Target, a phage tail tape measure protein from Ligilactobacillus saerimneri (possibly one domain of it): MDTGLRKVINSLVSAVKNIDNKNSVLGKLGIRKNEIVDANGNLKSLTDITGVLNKYTQDMNRAEKNAVLNALDYFCYLFFGKIL

Starting antibody Fv: VH: EVQLQESGPSLVKPSQTLSLTCSVTGDSITSDEWSWIRKFPGNKLEYMGYINFYGKTYYHPSLKSRISITRDTSKNQHYLQLSSVTTEDTATYYCANGDFEYWGEGTLVTVSA VL: DIVLTQSPATLSVTPGDSVSLSCRASQSVLDDLHWYQQKSHESPRLLIKYASQLESGIPSRFSGSGSGTDFTLSINSVETEDFGMYFCQQSFATPATFGGGTKLEIK

Computed backbone of the complex, before any changes:
């Protein structure tokens, strides 16, 4: 398992803890909890989460996407910045 | 205090487009997510969609082909357009903020030939 | 869509009675369940957020409990101003959905 992926997963777990705060990064995007966690509260796959992040950021320019990803976490910026 | 007010026509004919305005005072519309909800005869509430902090919109799948939510940050207003209406679209229409703390007064829109 | 089923549809009580209103979700919504009051000719008013958190300015006679699929709104010692409609709403899944409502009326 890639150590970088573990850091991304940990960062996403932390971001999910704040999703109910409308001023959080995920809250401001308007992401609904069921899109990133299942009915037991467990994080969905990185493939699913990448699709969700794309859905909510696809109309942003590069600077805006980078600002959102960097606000989540530095490792999320590195990982998703290559994909989104 | 944050206040929301819906405005628009109270009567719309079938096949026309329903257009409503939500005017927001007491806060900037870029500081929240903004939603449209409607209440049908018989007290059934339906969430229609929202526009997020960044101006990105998300719609109820059943309305996706007919609905448009937009905003004008200079007027501090957001708008609902629902095309190709039928009598089944007769409802009281509300705007609300993202966590539904603040609601407009509601406006009854009747769709009738 | 997540269906929220409220029961009873109508609850007839005398002021001073304590009551409980039920909301059941077709699948787990964790604690993302909120309660609203709507009186005739008024907009909905948020009472309880996230199953049990009392909204600022709401009297302490209102309380909420539950998680997952089964939720309860309780009113301790109903006052005359409490009569009206009560709705639950889930914010866990898109689209957000509302229950069918419970009418609280004077006996």
């Amino acid at each position: 398992m890639d150590t970088g992926l573990r850091k991304v997963i940990n960062s996403l777990v932390s971001a999910v803890k704040n999703i109910d705060n409308k001023n959080s990064v995920l809250g401001k995007l308007g992401i609904r909890k069921n899109e990133i966690v299942d009915a037991n509260g467990n994080l969905k796959s990185l493939t699913d989460i990448t699709g969700v992040l794309n859905k909510y950021t696809q109309d942003m320019n590069r600077a805006e996407k980078n600002a959102v990803l960097n606000a989540l976490d530095y490792f999320c910026y590195l990982f998703f910045g290559k994909i989104l | 205090e944050v206040q929301l007010q819906e405005s628009g026509p109270s009567l719309v004919k079938p096949s026309q487009t329903l257009s409503l305005t939500c005017s927001v005072t007491g806060d900037s519309i870029t500081s929240d997510e903004w939603s449209w909800i409607r209440k049908f005869p018989g007290n059934k509430l339906e969430y229609m969609g929202y526009i997020n902090f960044y101006g990105k919109t998300y719609y109820h799948p059943s309305l996706k082909s007919r609905i448009s939510i937009t905003r004008d940050t200079s007027k501090n207003q957001h708008y609902l357009q629902l095309s190709s209406v039928t009598t089944e679209d007769t409802a009281t229409y509300y705007c609300a903020n993202g966590d539904f703390e603040y609601w407009g007064e509601g406006t009854l829109v009747t769709v009738s030939a | 869509d997540i269906v929220l089923t409220q029961s009873p549809a109508t609850l007839s009580v005398t002021p001073g009675d304590s009551v409980s209103l039920s909301c059941r979700a077709s699948q787990s919504v964790l604690d993302d369940l909120h309660w609203y009051q709507q009186k005739s000719h008024e907009s909905p008013r948020l009472l309880i957020k996230y199953a049990s958190q009392l909204e600022s300015g709401i009297p302490s006679r209102f309380s909420g409990s539950g998680s997952g699929t089964d939720f309860t709104l309780s009113i301790n010692s109903v006052e005359t101003e409490d009569f009206g409609m009560y709705f639950c709403q889930q914010s866990f899944a898109t689209p957000a959905t509302f229950g069918g409502g419970t009418k609280l009326e004077i006996k």

HC and LC mark the antibody's heavy and light chains, each numbered sequentially; residues without a chain label belong to the target. The site combines loop residues, including Asp20, Lys22, Arg32 and Asp59, with helical ones, including Lys28, Leu29, Lys33, Asn34 and Tyr56. At the start, CDR-H2 lies against Lys28 to Gly30 and Lys55 to Met60, while CDR-L3 meets Arg32 to Asn34. All structures and outcomes here are computed predictions, and none has been measured.

## Trial 1: LC F92M

What happens when LC F92M replaces a ring in CDR-L3 with a flexible chain?

Result: The variant ranks lower than the starting design. Like LC Phe92, the methionine rests against Lys33 and Asn34 and forms backbone hydrogen bonds with both. The contacts therefore do not explain the drop, though a flat, rigid ring may fit this surface better.

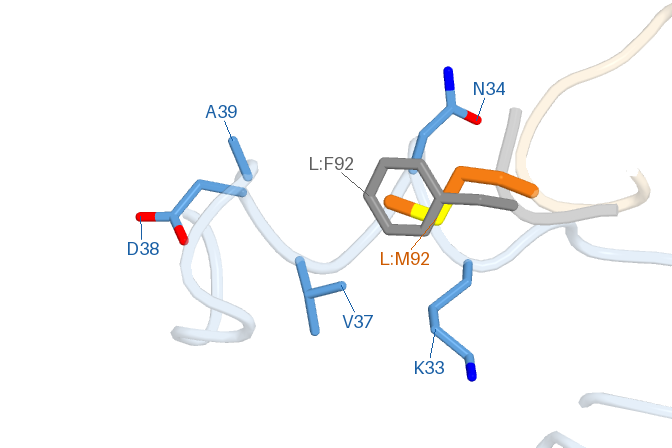
LC F92M near Lys33 and Asn34, with the old side chain gray, the new one orange and target residues blue. Each close-up shows one of several predicted models, with close polar atoms joined by dashes; the discussion ignores those that don't recur across predictions.

## Trial 2: HC N97D

How does the design respond to HC N97D, which adds a negative charge to CDR-H3?

Result: It ranks lower. Asparagine and aspartate both only graze Lys22, and no salt bridge forms. The new charge may cost something to shield from water while gaining no close partner.

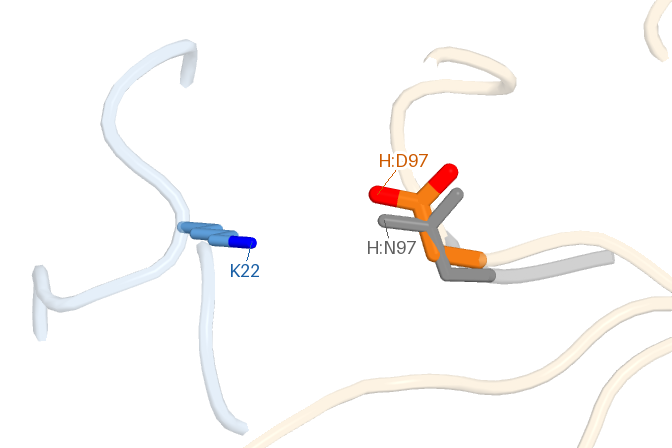
HC N97D beside Lys22.

## Trial 3: LC Y50H + T94D

Where does LC Y50H + T94D, in CDR-L2 and CDR-L3, place the design?

Result: The pair ranks higher and becomes the current lead. LC His50 keeps the tyrosine's contact with Asp20. LC Asp94 lies against Arg32 as the threonine did and adds a salt bridge to it, despite the like charge of nearby Glu35. LC Asp31 also gains a salt bridge to Lys33. Better charge pairing is a plausible cause, but neither change is tested alone.

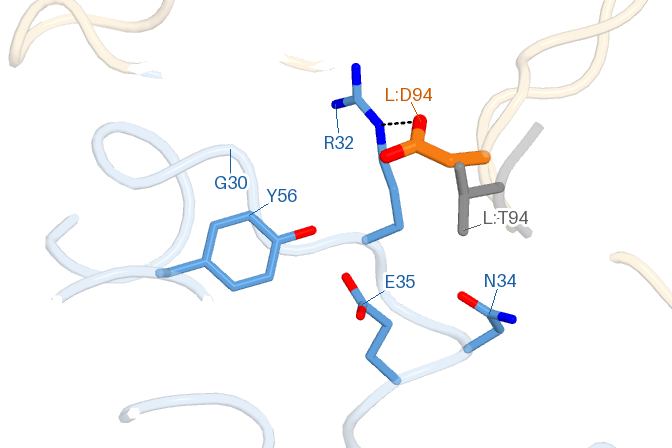
LC T94D among Arg32, Asn34, Glu35 and Tyr56.

## Trial 4: LC L30V

What follows from shortening a CDR-L1 side chain with LC L30V?

Result: The design ranks far lower than the current lead. LC Leu30 brushes Lys33 and the loop from Val37 to Gly41, whereas valine reaches only Ala39, and faintly. Light contacts can add up, and valine is probably too short to fill this space.

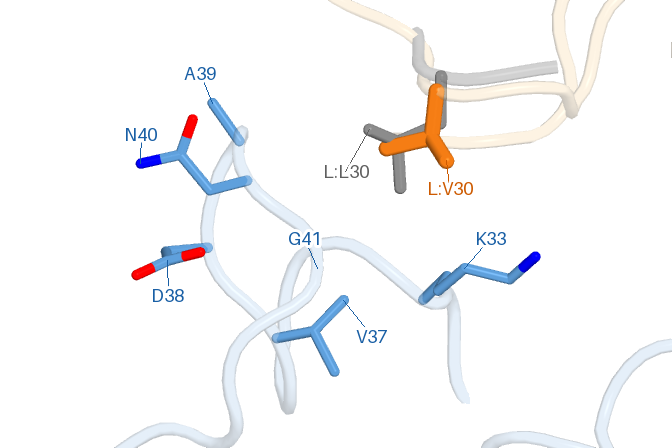
LC L30V facing Lys33 and the loop from Val37 to Gly41.

## Trial 5: HC E33A + LC F92K

How does HC E33A + LC F92K fare, removing one charge and adding another?

Result: It ranks far lower, and the complex cannot be modelled reliably. In the current lead, HC Glu33 pairs with Arg32, and LC Phe92 lies against Lys33 and Asn34. Alanine cannot form that salt bridge, and lysine would put a positive charge beside Lys33. Either change could be responsible.

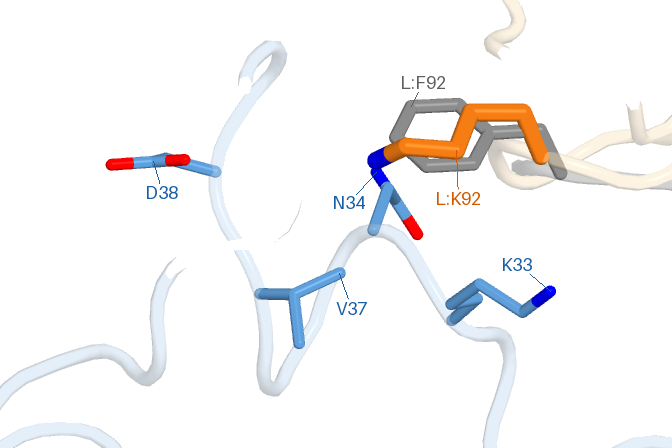
LC F92K near Lys33 and Asn34, with the variant laid onto the earlier design's pose.

## Trial 6: HC Y54V + N97L

What comes of HC Y54V + N97L, which puts aliphatic side chains into CDR-H2 and CDR-H3?

Result: This variant ranks far lower, with no dependable placement on the target. HC Tyr54 normally covers a largely hydrophobic patch formed by Lys28, Leu29, Met60 and Val68, while HC Asn97 only skims Lys22. Valine probably cannot span that patch, although the leucine may contribute to the loss too.

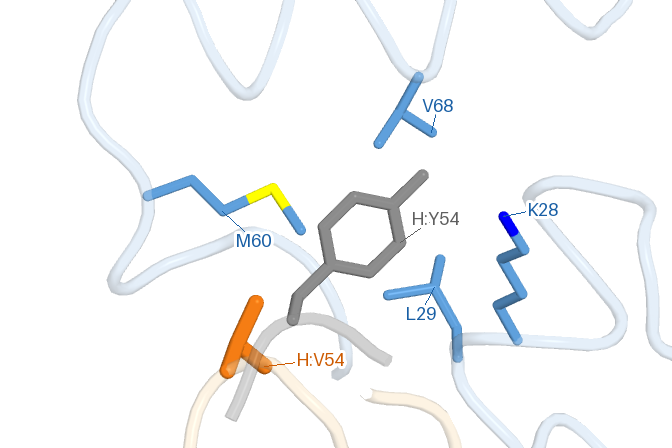
HC Y54V with Lys28, Leu29, Met60 and Val68.

## Trial 7: HC Y50N

What is the effect of HC Y50N, a small amide in place of a CDR-H2 ring?

Result: The design ranks higher and takes over as the current lead. HC Tyr50 hydrogen-bonds to the Gly30 backbone and presses against Gly30 and Arg32; asparagine has only marginal contact with Arg32. The salt bridge from HC Glu33 to Arg32 also disappears, as does the packing of HC Asn52 against Leu29. These losses do not explain the gain. One possibility is that the ring crowds Arg32.

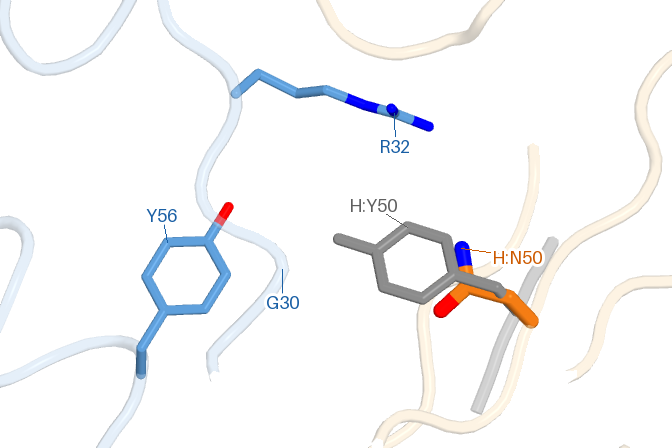
HC Y50N near Gly30, Arg32 and Tyr56.

## Trial 8: LC S28W + S91G

How does LC S28W + S91G rank, enlarging one serine and trimming another?

Result: It ranks far lower, and its binding geometry is uncertain. In the current lead, LC Ser28 just reaches Ala39 and LC Ser91 just reaches Arg32. Tryptophan might crowd the target loop, or glycine might loosen CDR-L3, but these slight contacts cannot settle the matter.

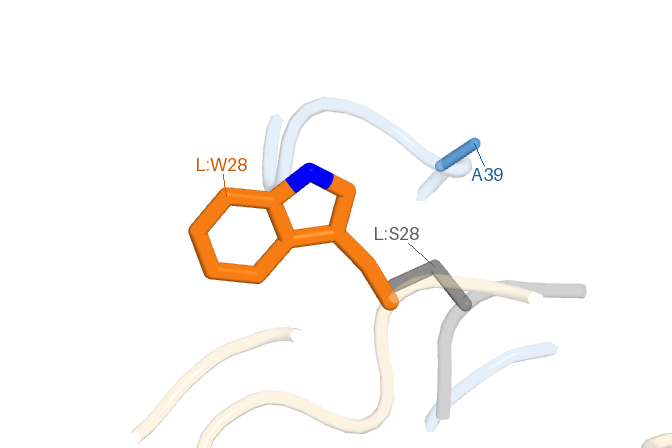
LC S28W beside Ala39.

## Trial 9: HC S31T

What does the added methyl group of HC S31T do in CDR-H1?

Result: The design ranks about level with the current lead, which is kept. Serine and threonine both make only glancing contact with Asn23, so the methyl group probably has little to gain or disturb at this edge of the site.

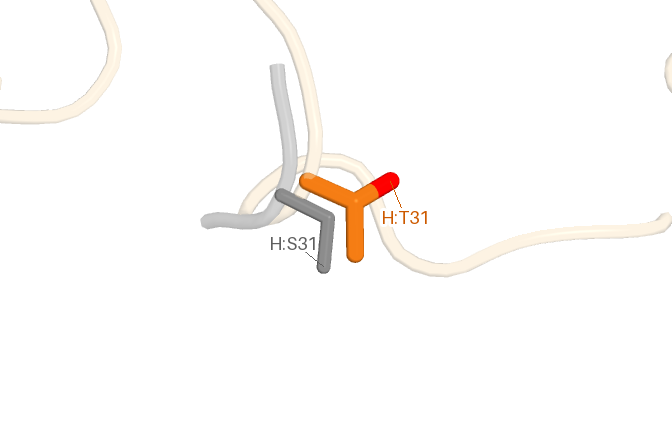
HC S31T, with no target residue close enough to be drawn.

## Trial 10: HC F53E + LC S91E

Where does the design land with the two glutamates of HC F53E + LC S91E?

Result: It ranks far lower. HC Glu53 keeps the phenylalanine's contact with Lys28 and adds a salt bridge, while LC Glu91 bridges to Arg32, which serine hardly reached. However, LC Phe92 loses its backbone hydrogen bond to Lys33, and HC Tyr54 loses contact with Glu64. The new charge pairs apparently fail to repay a disturbed fit or the loss of the ring.

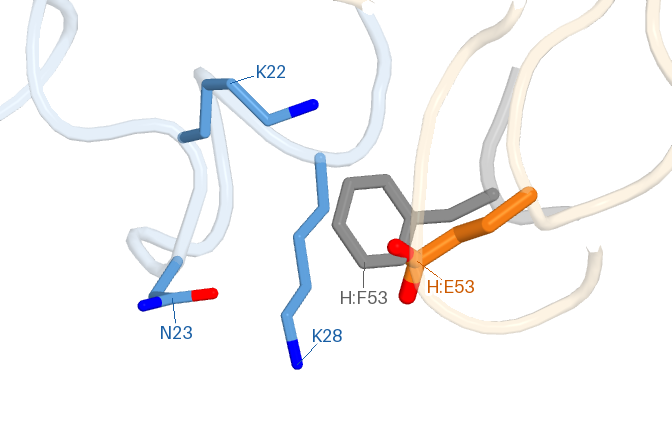
HC F53E near Lys22, Asn23 and Lys28.

## Trial 11: HC F53V + LC A93V

What happens with a valine in each chain, as in HC F53V + LC A93V?

Result: The pair ranks far lower. HC Val53 still meets Lys28 and LC Val93 still meets Asn34, but the backbone hydrogen bond from LC Phe92 to Lys33 is lost. A branched neighbour may shift that backbone, or the smaller HC residue may cover Lys28 less well. Both trials that remove HC Phe53 carry a second change, so its share is unclear.

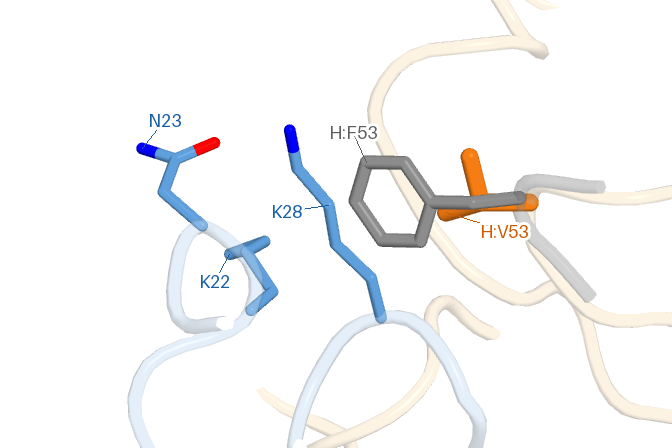
HC F53V facing Lys22, Asn23 and Lys28.

## Trial 12: LC L30I

How does LC L30I, which moves a branch within the side chain, compare?

Result: The rank is essentially unchanged, and leucine stays. In the current lead, LC Leu30 sits against Asn40 and Gly41; isoleucine settles against Ala39 instead. Taken with the valine result, this suggests that enough aliphatic bulk matters more than the exact loop residue contacted.

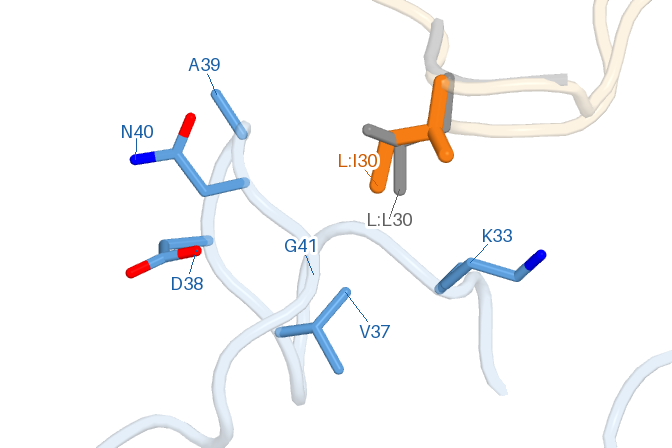
LC L30I beside Ala39, Asn40 and Gly41.

## Trial 13: LC L30Y + A93G

What results from LC L30Y + A93G, adding a ring to CDR-L1 and removing a methyl group from CDR-L3?

Result: The design ranks far lower and yields no trustworthy model of the complex. The changes replace LC Leu30, against Asn40 and Gly41, and LC Ala93, against Asn34. Tyrosine may fit the loop poorly, while glycine gives up side-chain contact and may make CDR-L3 more mobile.

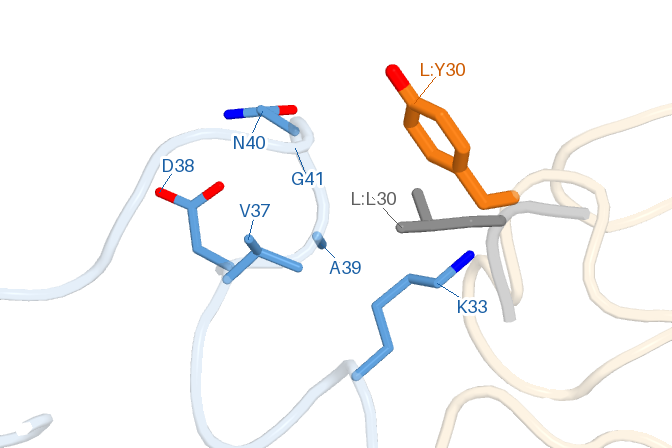
LC L30Y of the paired change, with Lys33 and Val37 to Gly41.

## Trial 14: LC L30Y

How does LC L30Y do alone?

Result: It ranks lower, though less severely than the pair. Tyrosine keeps the leucine's contact with Gly41 but loses Asn40, suggesting that a long, rigid ring suits the loop less well. The comparison also implies that LC A93G adds to the loss, at least alongside this tyrosine.

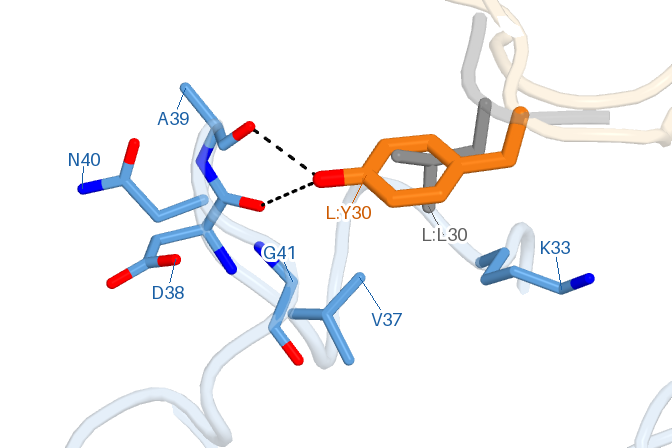
LC L30Y alone, near Asn40 and Gly41.

## Trial 15: LC D32Q

What changes when LC D32Q removes a charge from CDR-L1?

Result: The variant ranks about the same, so the current lead stands. LC Asp32 forms a salt bridge with Lys33 but sits near the like-charged Asp20. Glutamine stays against Lys33, gives up the bridge and hydrogen-bonds to Asp20. The lost attraction and the friendlier contact with Asp20 seem to cancel.

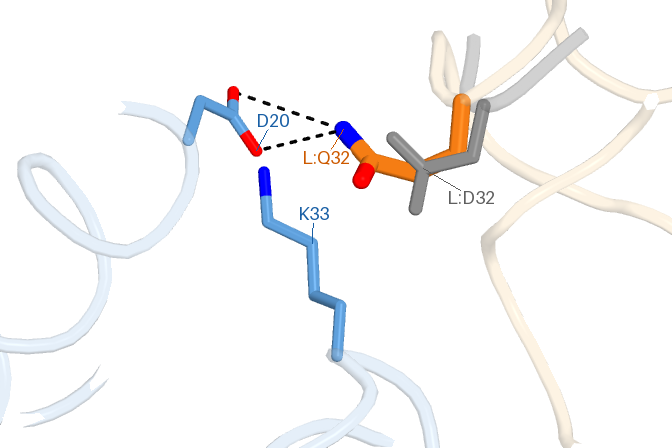
LC D32Q with Asp20 and Lys33.

## Trial 16: HC D32L + LC A93I

How does the more hydrophobic HC D32L + LC A93I fare?

Result: It ranks lower. HC Leu32 turns to Asn23 and Lys28, giving up the aspartate's salt bridge with Lys22. HC Glu33 takes over that bridge, and HC Asn52 gains a hydrogen bond to the Lys28 backbone. LC Ile93 still contacts Asn34, and some like-charge contacts ease, but LC Phe92 loses its backbone bond to Lys33. That also happened with LC Val93, hinting that branching is awkward here, though neither change is isolated.

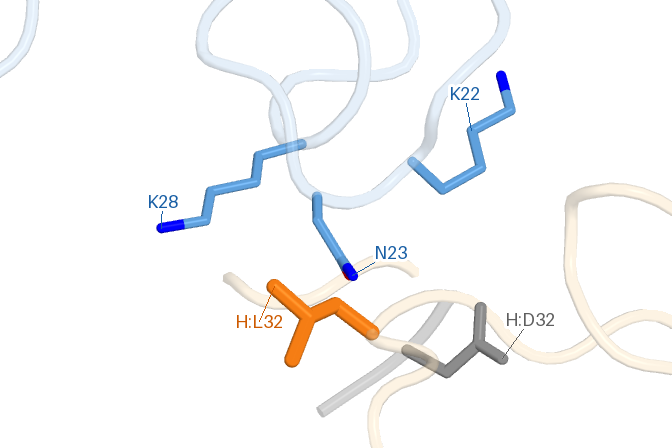
HC D32L among Lys22, Asn23 and Lys28.

## Trial 17: LC L30F + S91F

What do the two rings of LC L30F + S91F bring?

Result: Together they rank lower. LC Phe30 retains the leucine's contacts with Asn40 and Gly41, and LC Phe91 lies against Arg32 more fully than serine. LC Asp32, however, loses its salt bridge to Lys33. That loss alone may not account for the drop, since LC D32Q was tolerated; the added bulk may strain the fit.

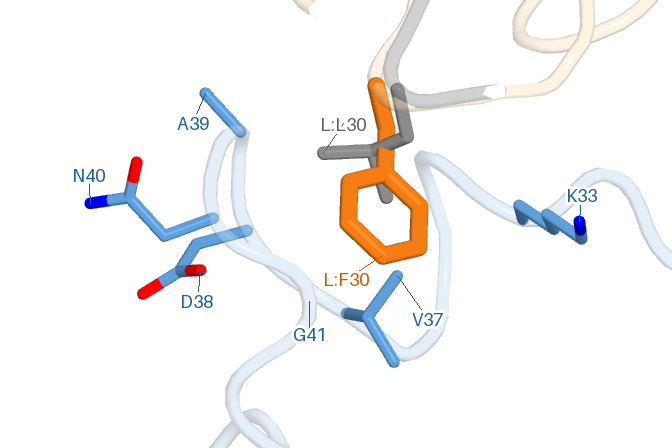
LC L30F against Lys33 and the loop from Val37 to Gly41.

## Trial 18: HC K56R + LC A96L

Where does HC K56R + LC A96L, enlarging side chains in CDR-H2 and CDR-L3, leave the design?

Result: It ranks higher and becomes the current lead. HC Arg56 preserves the lysine's contact with Tyr56 and salt bridge to Asp59, and adds a hydrogen bond to the Lys55 backbone. LC Leu96 nestles against Arg32, which alanine scarcely reached, and LC Asp94 is no longer close to Glu35. Both changes plausibly refine the fit, and the credit cannot be divided.

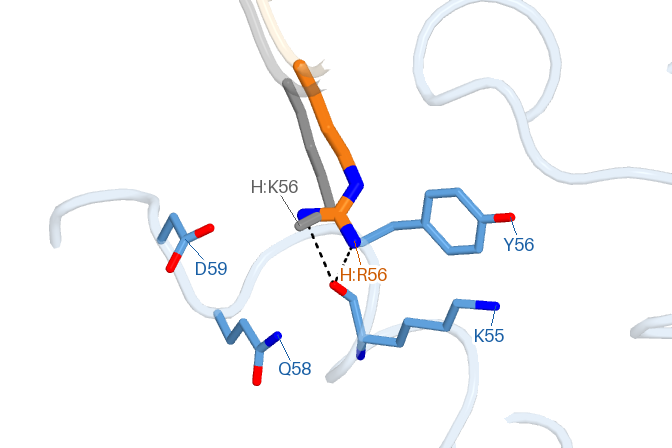
HC K56R near Lys55, Tyr56 and Asp59.

## The final design

The best design carries HC Y50N + K56R and LC Y50H + T94D + A96L. It ranks far higher than the start, and its interface is predicted with confidence.

Final sequence: VH: EVQLQESGPSLVKPSQTLSLTCSVTGDSITSDEWSWIRKFPGNKLEYMGNINFYGRTYYHPSLKSRISITRDTSKNQHYLQLSSVTTEDTATYYCANGDFEYWGEGTLVTVSA VL: DIVLTQSPATLSVTPGDSVSLSCRASQSVLDDLHWYQQKSHESPRLLIKHASQLESGIPSRFSGSGSGTDFTLSINSVETEDFGMYFCQQSFADPLTFGGGTKLEIK

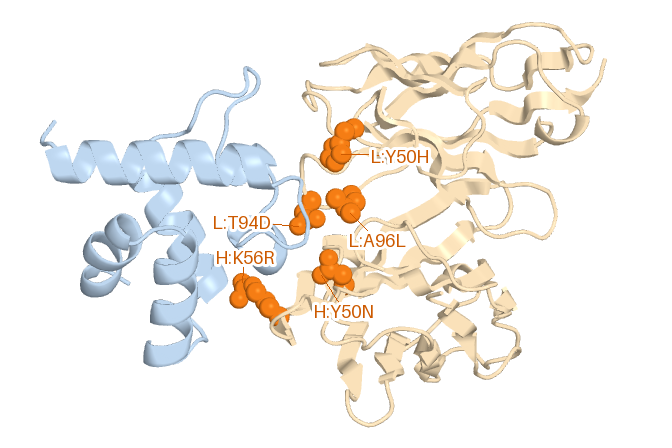
The final complex, with the target pale blue, the binder pale orange and side chains that differ from the start as orange spheres.

## What this target wants

The predictions favor acidic side chains facing the target's basic ones: HC Asp32 at Lys22, LC Asp31 and Asp32 at Lys33, and LC Asp94 at Arg32, although glutamine serves about as well at LC 32. HC Arg56 supplies the opposite charge for Asp59.

Around these pairs, the favored design keeps aromatic rings at HC 53 and 54, over Lys28, Leu29 and Met60, and at LC 92, over Lys33 and Asn34. It has leucine at LC 96 against Arg32, histidine at LC 50 against Asp20, and asparagine in preference to tyrosine at HC 50. LC 30 does best with leucine or isoleucine, and LC 93 with alanine.

The predictions argue against valine or tyrosine at LC 30, methionine at LC 92 and aspartate at HC 97. Paired changes also counsel caution about replacing HC Phe53, HC Tyr54 or LC Ser91. They favor preserving the backbone hydrogen bond from LC Phe92 to Lys33, since every variant seen to lose it ranks lower, even with new salt bridges elsewhere.